# Shaping a nanobody against a PaaI family thioesterase

The starting design was a 113-residue nanobody set against a PaaI family thioesterase from Pikeienuella. Every structure and binding outcome here came from prediction, and none was measured.

Target sequence (possibly one domain of the protein): MPFARTLGVKVISATPDLVEAEMTIRPDLCTAGGVAHGGVVISLADSLGGLGAFLNLPEGAAGTVTVESKTNLLGSAKSGATVKARTEPVQRGKRLQVWRTDITDEDGKPVALTIQTQLNL

Starting nanobody: QVQLQESGGGLVQPGGSLRLSCAASGTGHNLLYAGWYRQAPGKERELVASIVGEGNTNYAESVEGRFTISRDNVKNTLYLQMNSLKPEDTAMYYCRDEVLESWGQGTQVTVSS

Predicted complex (target, then binder):
Amino acid sequence: MPFARTLGVKVISATPDLVEAEMTIRPDLCTAGGVAHGGVVISLADSLGGLGAFLNLPEGAAGTVTVESKTNLLGSAKSGATVKARTEPVQRGKRLQVWRTDITDEDGKPVALTIQTQLNL
Amino acid sequence: QVQLQESGGGLVQPGGSLRLSCAASGTGHNLLYAGWYRQAPGKERELVASIVGEGNTNYAESVEGRFTISRDNVKNTLYLQMNSLKPEDTAMYYCRDEVLESWGQGTQVTVSS
């Protein structure tokens, strides 16, 4: 995941049912107001939902792509903070998978909720 | 922290077979997306085979049809069955967990001509 590496996404653990990751909010990932850019938070979630689906590819599938993603931005994360992400399957179908990512700050307060649909190719 | 330990290497005649094993231990590991790499003396480390999901595999062209990657999720162990070995397969073989980006120490395979 080259873009996830560029963002500084660190995968802590992964199972078929859960991907856990962290990301430290560097100053260059922020708005002018010193908080994580919404696009960065969305990109964290997209990366993890894609990884979750990839780790659960059905036999014969060549890969997975995001076809739809919706993020509710629920709170801010300041420059220097580390956000935590938990990514879990909603549905693991043969053609489509739906994944949920919950992003929180270090205190467990909600930062974002993403639901995304992955197409198995 | 995941720790990977390869075993099963050795000296074998051309045409012979070996089975490599990679046992994973530690917190947060599962070998869901994992691979075997090899490095011959003076050459770059190259991907030999990988496995992801429900048994989706990929093989280097040079080993396709001769090598088989598999995974035992109960034992948390990755395997490489190597058949019809050639001198060109001589290398140090490494296991990698692709999600956690962790390497094993390697096991030597030597195919004498």

Residues are numbered sequentially along each chain, without an antibody numbering scheme.

The nanobody sat across a target strand (Val11 to Thr15), the end of a helix (Phe54 and Leu55) and the loop that follows it (Leu57 to Gly60). From CDR1, Leu32 rested against the target's Thr15, Pro16 and Leu55, while Tyr33 met Phe54. In CDR2, Val52 covered Phe54 and Leu55. Its neighbor Glu54 touched target Pro58 and shared a backbone hydrogen bond with Leu57, and the binder's Asn56 hydrogen-bonded to the backbone of the same loop. From CDR3, Val99 lay against the target's Val11 and Leu55, and Glu101 formed a salt bridge with Arg5.

Each design below was made from the best one up to that point, called the template, and compared with it.

## Design 1: G28N/N58K

The G28N/N58K variant showed better predicted binding than the starting design. In CDR1, Gly28 had only grazed the target's Ala14, and asparagine extended that light touch to Ser13 and Thr15. Binder position 58, in CDR2, made no steady contact as either asparagine or lysine.

A small polar side chain is a plausible fit beside serine and threonine, but such faint contacts explain little, and neither substitution was tested alone. Both were carried forward in the new template.

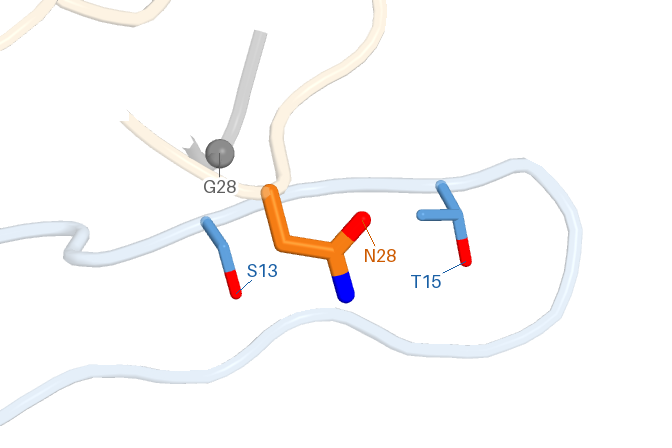
G28N beside target Ser13 and Thr15, with the old side chain in gray, the new one in orange and the target's residues in blue. Each close-up shows one of several predicted models, with close polar atoms joined by dashes; the discussion ignores those that don't recur across predictions.

## Design 2: L32I/N56F

Relative to the template, L32I/N56F greatly weakened the predicted association, and the nanobody could no longer be placed reliably. In the template, Leu32 had nestled among the target's Ala14, Thr15, Pro16 and Leu55. The binder's Asn56 had touched target Glu59 and hydrogen-bonded to the backbone of Leu57, Pro58 and Gly60.

Phenylalanine has no side-chain group to make those bonds, and isoleucine moves leucine's branch closer to the backbone. Either change could have done harm.

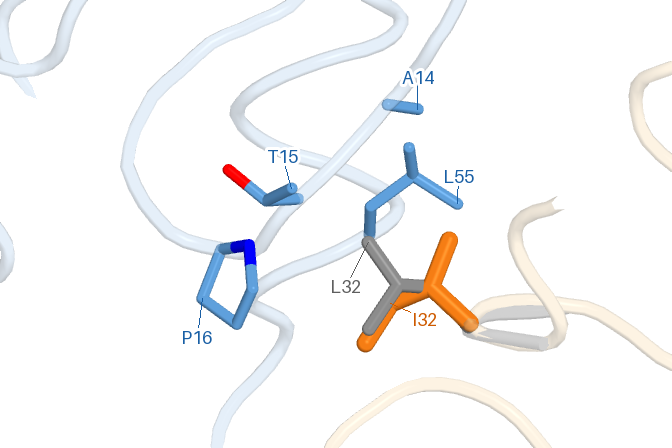
L32I, laid onto the earlier design's pose, with target Ala14, Thr15, Pro16 and Leu55.

## Design 3: H29M

The H29M variant looked like a worse binder than the template in the prediction. His29, in CDR1, had lain against the target's Ser13 and Ala14 and hydrogen-bonded to the Ala14 backbone. Methionine kept no steady contact, and the binder's Leu100 also lost its hold on target Val11.

A strand's exposed backbone offers polar partners, so histidine's flat, hydrogen-bonding ring probably suited this spot better than a flexible, nonpolar chain.

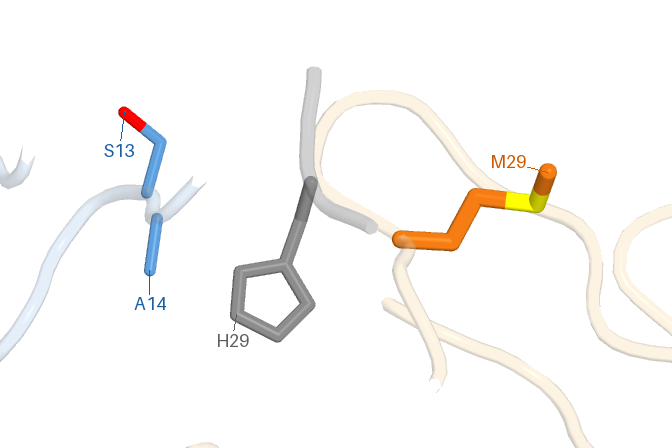
H29M next to target Ser13 and Ala14.

## Design 4: N28Y

Variant N28Y behaved as a compromised binder in the model. Asn28 had brushed the target's Ser13, Ala14 and Thr15, whereas tyrosine settled against nothing. The large ring added no interface, which suggests that a compact residue is more useful at this edge of the site.

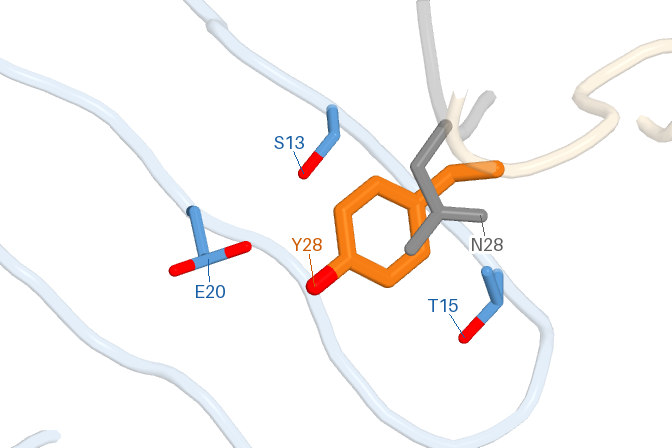
N28Y with target Ser13, Thr15 and Glu20.

## Design 5: V99I

The V99I variant showed far poorer predicted binding. Val99, in CDR3, had fitted against both Val11 on the target's strand and Leu55 on its helix. With isoleucine, no dependable binding pose emerged.

Isoleucine is also hydrophobic and branched next to the backbone, and it is just one carbon larger. Such a steep penalty for so small an addition suggests there was very little spare room.

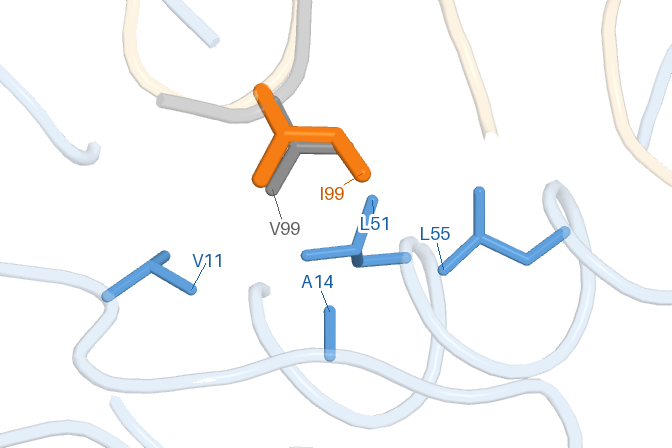
V99I among target Val11, Ala14, Leu51 and Leu55.

## Design 6: L32I

Relative to the template, L32I alone weakened the predicted association. Isoleucine still reached the target's Pro16 and Leu55 but lost leucine's contacts with Ala14 and Thr15. The effects spread to the other loops: binder Glu54 lost its backbone bond to target Leu57, Val99 came away from Leu55, and Leu100 from Val11.

The two side chains are isomers, so shape was the likely cause, with the earlier branch perhaps shifting how the whole nanobody sat. The drop was smaller than in design 2, implying that N56F had added damage of its own there.

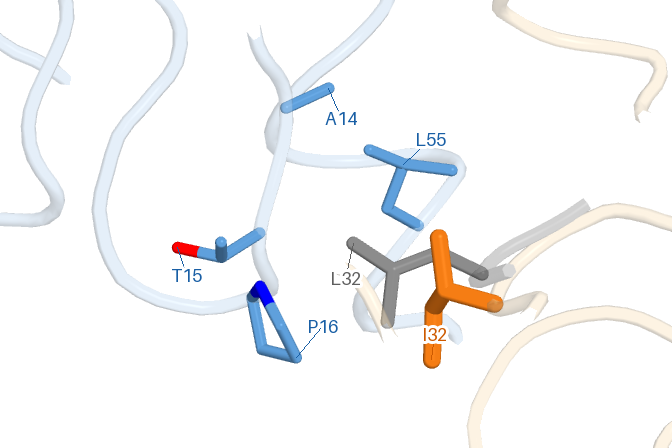
L32I with target Ala14, Thr15, Pro16 and Leu55.

## Design 7: Y33M

The Y33M variant looked like a much worse binder than the template in the model. Tyr33, in CDR1, had leaned on the target's Phe54, one aromatic residue against another. With methionine, the position of the nanobody became uncertain. Methionine often sits well beside aromatic rings, but here it apparently could not replace tyrosine's broad, rigid surface or its hydroxyl.

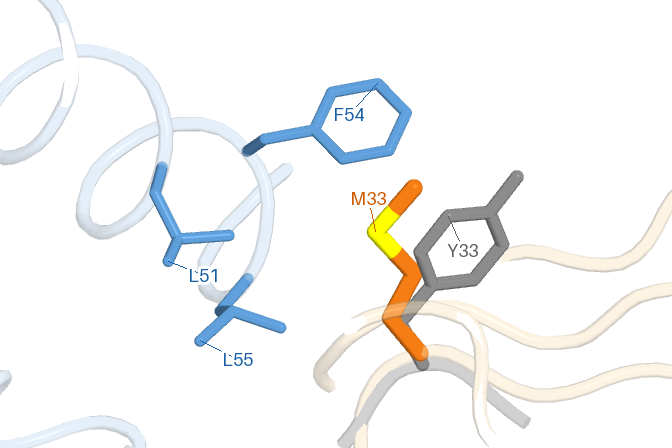
Y33M near target Leu51, Phe54 and Leu55.

## Design 8: Y33V

Variant Y33V behaved as a severely compromised binder in the prediction. It too gave no trustworthy pose, so its contacts could not be read. Valine is much shorter than tyrosine and would probably struggle to reach the target's Phe54. Together with methionine, it suggested that hydrophobic character alone was not enough at binder position 33.

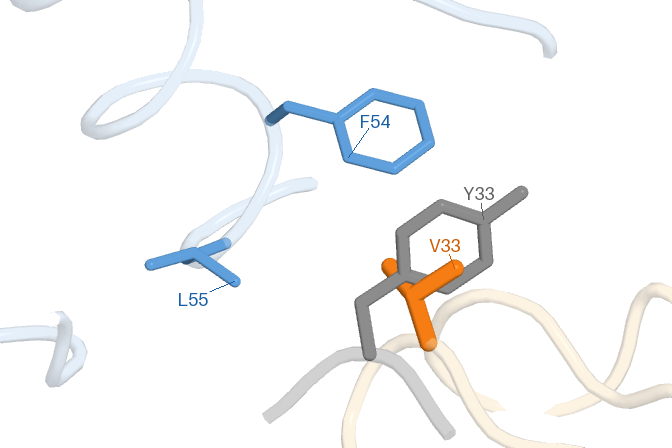
Y33V facing target Phe54 and Leu55.

## Design 9: H29T/N56S

The H29T/N56S variant showed poorer predicted binding. Threonine only skimmed the target's Ala14, giving up His29's backbone hydrogen bond and its contact with Ser13. At binder position 56, serine lost asparagine's hydrogen bonds to the target loop and merely brushed Pro58, Gly60 and Ala61. Elsewhere, binder Asn28 gained a hydrogen bond to the backbone of target Ile12, while Val52 lost contact with Leu55.

Both replacements were polar but smaller, and may have been too short to reach the original partners. Their separate shares of the loss are unknown.

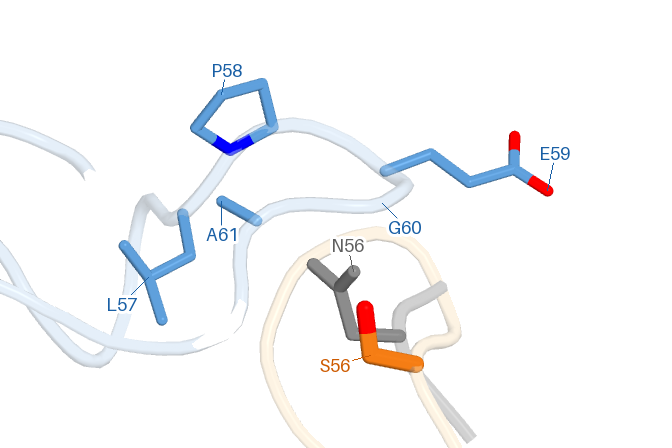
N56S beside the target loop from Leu57 to Ala61.

## Design 10: V99W

Relative to the template, V99W sharply weakened the predicted association, leaving no credible placement for the nanobody. It put the largest side chain where valine had met the target's Val11 and Leu55. If that space was too tight for isoleucine, tryptophan's rigid double ring was unlikely to fit.

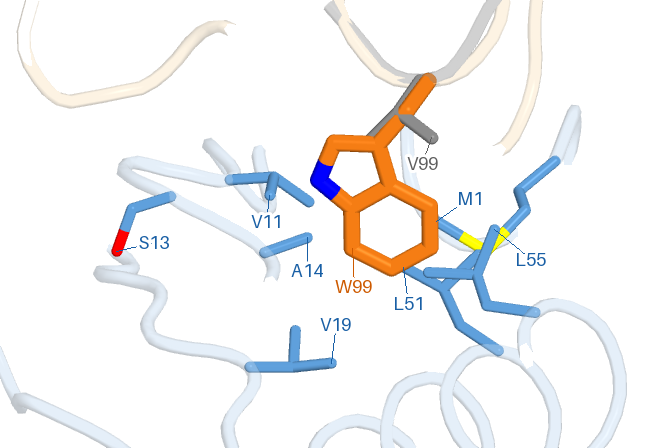
V99W, laid onto the earlier design's pose, with nearby target residues including Val11, Ala14, Leu51 and Leu55.

## Design 11: L100H

The L100H variant looked like a far worse binder than the template, by prediction. Leu100, in CDR3, had made a hydrophobic contact with the target's Val11, and with histidine the model found no convincing arrangement of the complex. Valine's side chain offers a polar ring nothing to hydrogen-bond with, so leucine was probably the better chemical match.

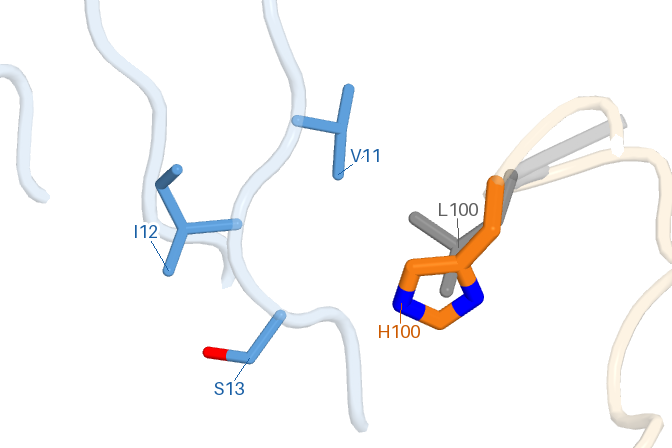
L100H alongside target Val11, Ile12 and Ser13.

## Design 12: Y33F/V52T

Variant Y33F/V52T behaved as a heavily compromised binder in the model, with no reliable pose. Both of the original residues had touched the target's Phe54, and Val52 had also covered Leu55.

Y33F kept the ring but removed its hydroxyl, while V52T kept valine's shape but swapped a methyl for a hydroxyl. Pressing a polar group against two hydrophobic side chains is a plausible cost. However, tyrosine's hydroxyl may have mattered too, and this pairing could not separate the effects.

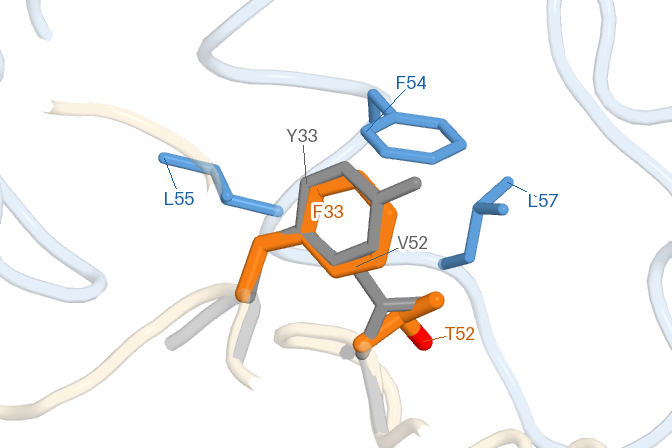
Y33F and V52T, laid onto the earlier design's pose, with target Phe54, Leu55 and Leu57.

## Design 13: V99M

The V99M variant showed much poorer predicted binding, and the nanobody again lacked a well-defined position. Methionine is unbranched and can bend into awkward spaces, yet it could not stand in for valine against the target's Val11 and Leu55. Isoleucine, tryptophan and methionine differ widely in shape but are all larger than valine, making size the simplest shared explanation.

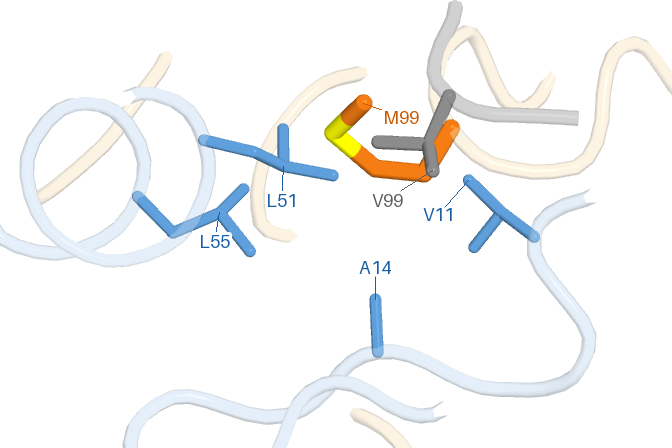
V99M among target Val11, Ala14, Leu51 and Leu55.

## Design 14: L100Y

Relative to the template, L100Y weakened the predicted association. Tyrosine left leucine's partner, target Val11, to lie against Ser13 and hydrogen-bond to the backbone of Ala14. Next door, the binder's Val99 lost contact with target Leu55.

The new hydrogen bond apparently did not repay the lost hydrophobic contacts. Tyrosine fared less badly than histidine, perhaps because it found other partners, but neither ring matched leucine.

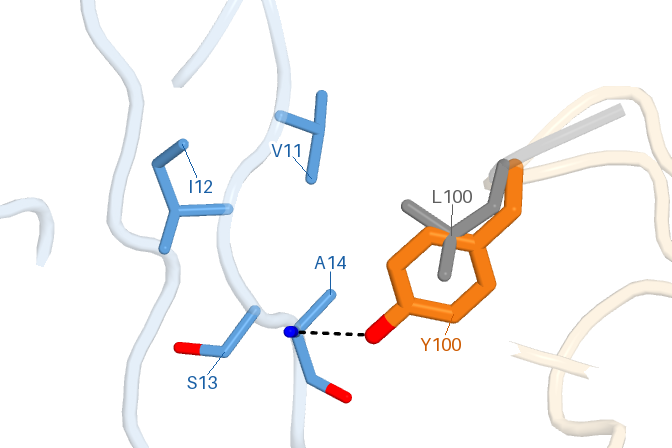
L100Y along the target strand from Val11 to Ala14.

## Design 15: L32M

The L32M variant looked like a far better binder than the template in the prediction. Methionine kept leucine's contacts with the target's Thr15, Pro16 and Leu55 and dropped the one with Ala14, so the contacts alone did not explain the gain.

Shape offers a possible reading. Isoleucine, branched nearest the backbone, did worst, leucine came next, and unbranched methionine did best. A slender, flexible chain may settle more easily between the target's strand and helix. L32M joined the template.

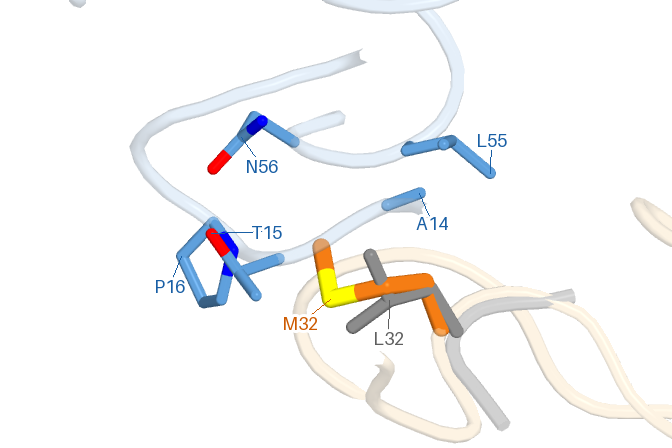
L32M with target Ala14, Thr15, Pro16, Leu55 and Asn56.

## Design 16: N30K

Variant N30K behaved as an improved binder in the model. Asn30, in CDR1, had shared a backbone-to-backbone hydrogen bond with the target's Ala14 and touched Thr15 and Pro16. Lysine kept the bond and the Thr15 contact but no longer met Pro16.

A bond between backbones needs no particular side chain, which may be why the swap was tolerated. No new salt bridge appeared, and the reason for the improvement remained unclear. N30K was carried forward.

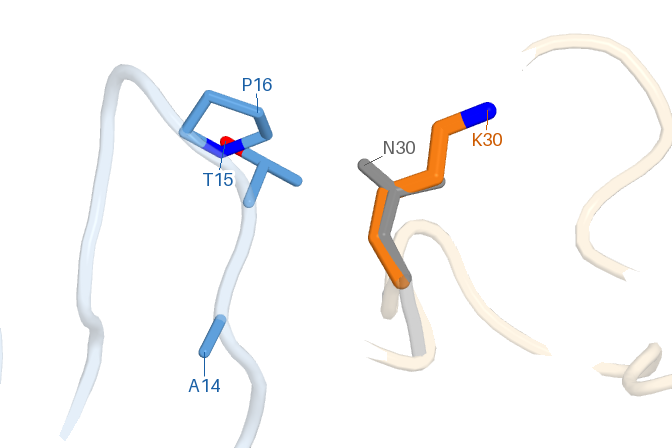
N30K beside target Ala14, Thr15 and Pro16.

## Design 17: E54P

The E54P variant showed poorer predicted binding. The binder's Glu54 had touched target Pro58 and shared a backbone hydrogen bond with Leu57. Proline lay against Leu57, Pro58 and Glu59, and binder Asn56 picked up a contact with Glu59, but the backbone bond was gone.

Proline has no backbone NH to donate and restricts the shape of a loop, and either property could have broken the bond. The broader contact evidently did not compensate.

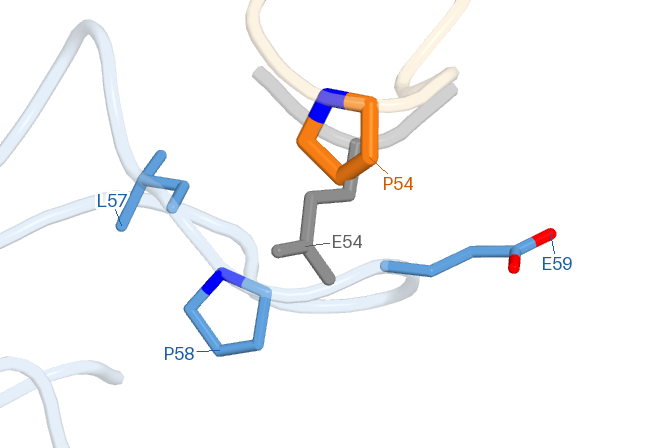
E54P against target Leu57, Pro58 and Glu59.

## What this target wants from a binder

The best design overall was design 16, carrying G28N/N30K/L32M/N58K. Its predicted binding was far better than that of the starting nanobody, and its interface was modelled with confidence.

Final nanobody: QVQLQESGGGLVQPGGSLRLSCAASGTNHKLMYAGWYRQAPGKERELVASIVGEGNTKYAESVEGRFTISRDNVKNTLYLQMNSLKPEDTAMYYCRDEVLESWGQGTQVTVSS

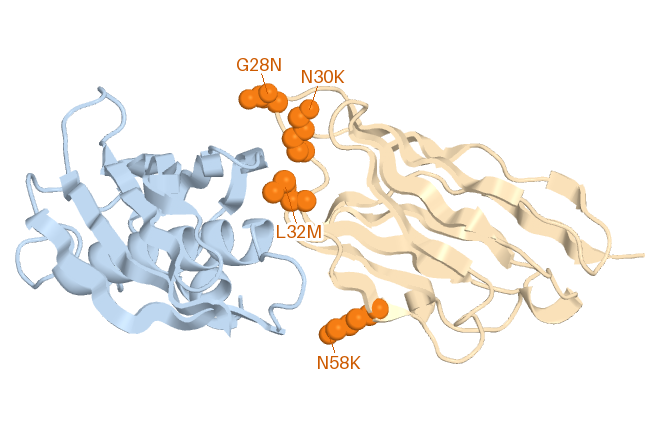
The whole final complex, with the target in pale blue, the binder in pale orange and the side chains that differ from the start as orange spheres.

The predictions favor a closely fitted hydrophobic center over the target's Val11, Phe54 and Leu55. On the binder, that means flexible methionine at 32, tyrosine at 33, small valine at 99 and leucine at 100. Valine at 52 completes the patch, though its only replacement came paired with another substitution.

Around that center, the predictions favor hydrogen bonds to the target's backbone. Binder His29 and Lys30 hold target Ala14, while binder Glu54 holds Leu57. Asparagine remains the preferred choice at binder position 56, although its early bonds were not steady features of the final interface. At the rim, a compact residue seems to suit position 28, and Glu101 keeps its salt bridge to target Arg5, a pairing no substitution tested.

The changes to avoid, on these predictions, are larger side chains at 99, isoleucine at 32, aliphatic replacements at 33, histidine or tyrosine at 100, methionine at 29, tyrosine at 28 and proline at 54. Even swaps that look conservative deserve caution, because at the center of this site the exact shape of a side chain appears to matter as much as its chemistry.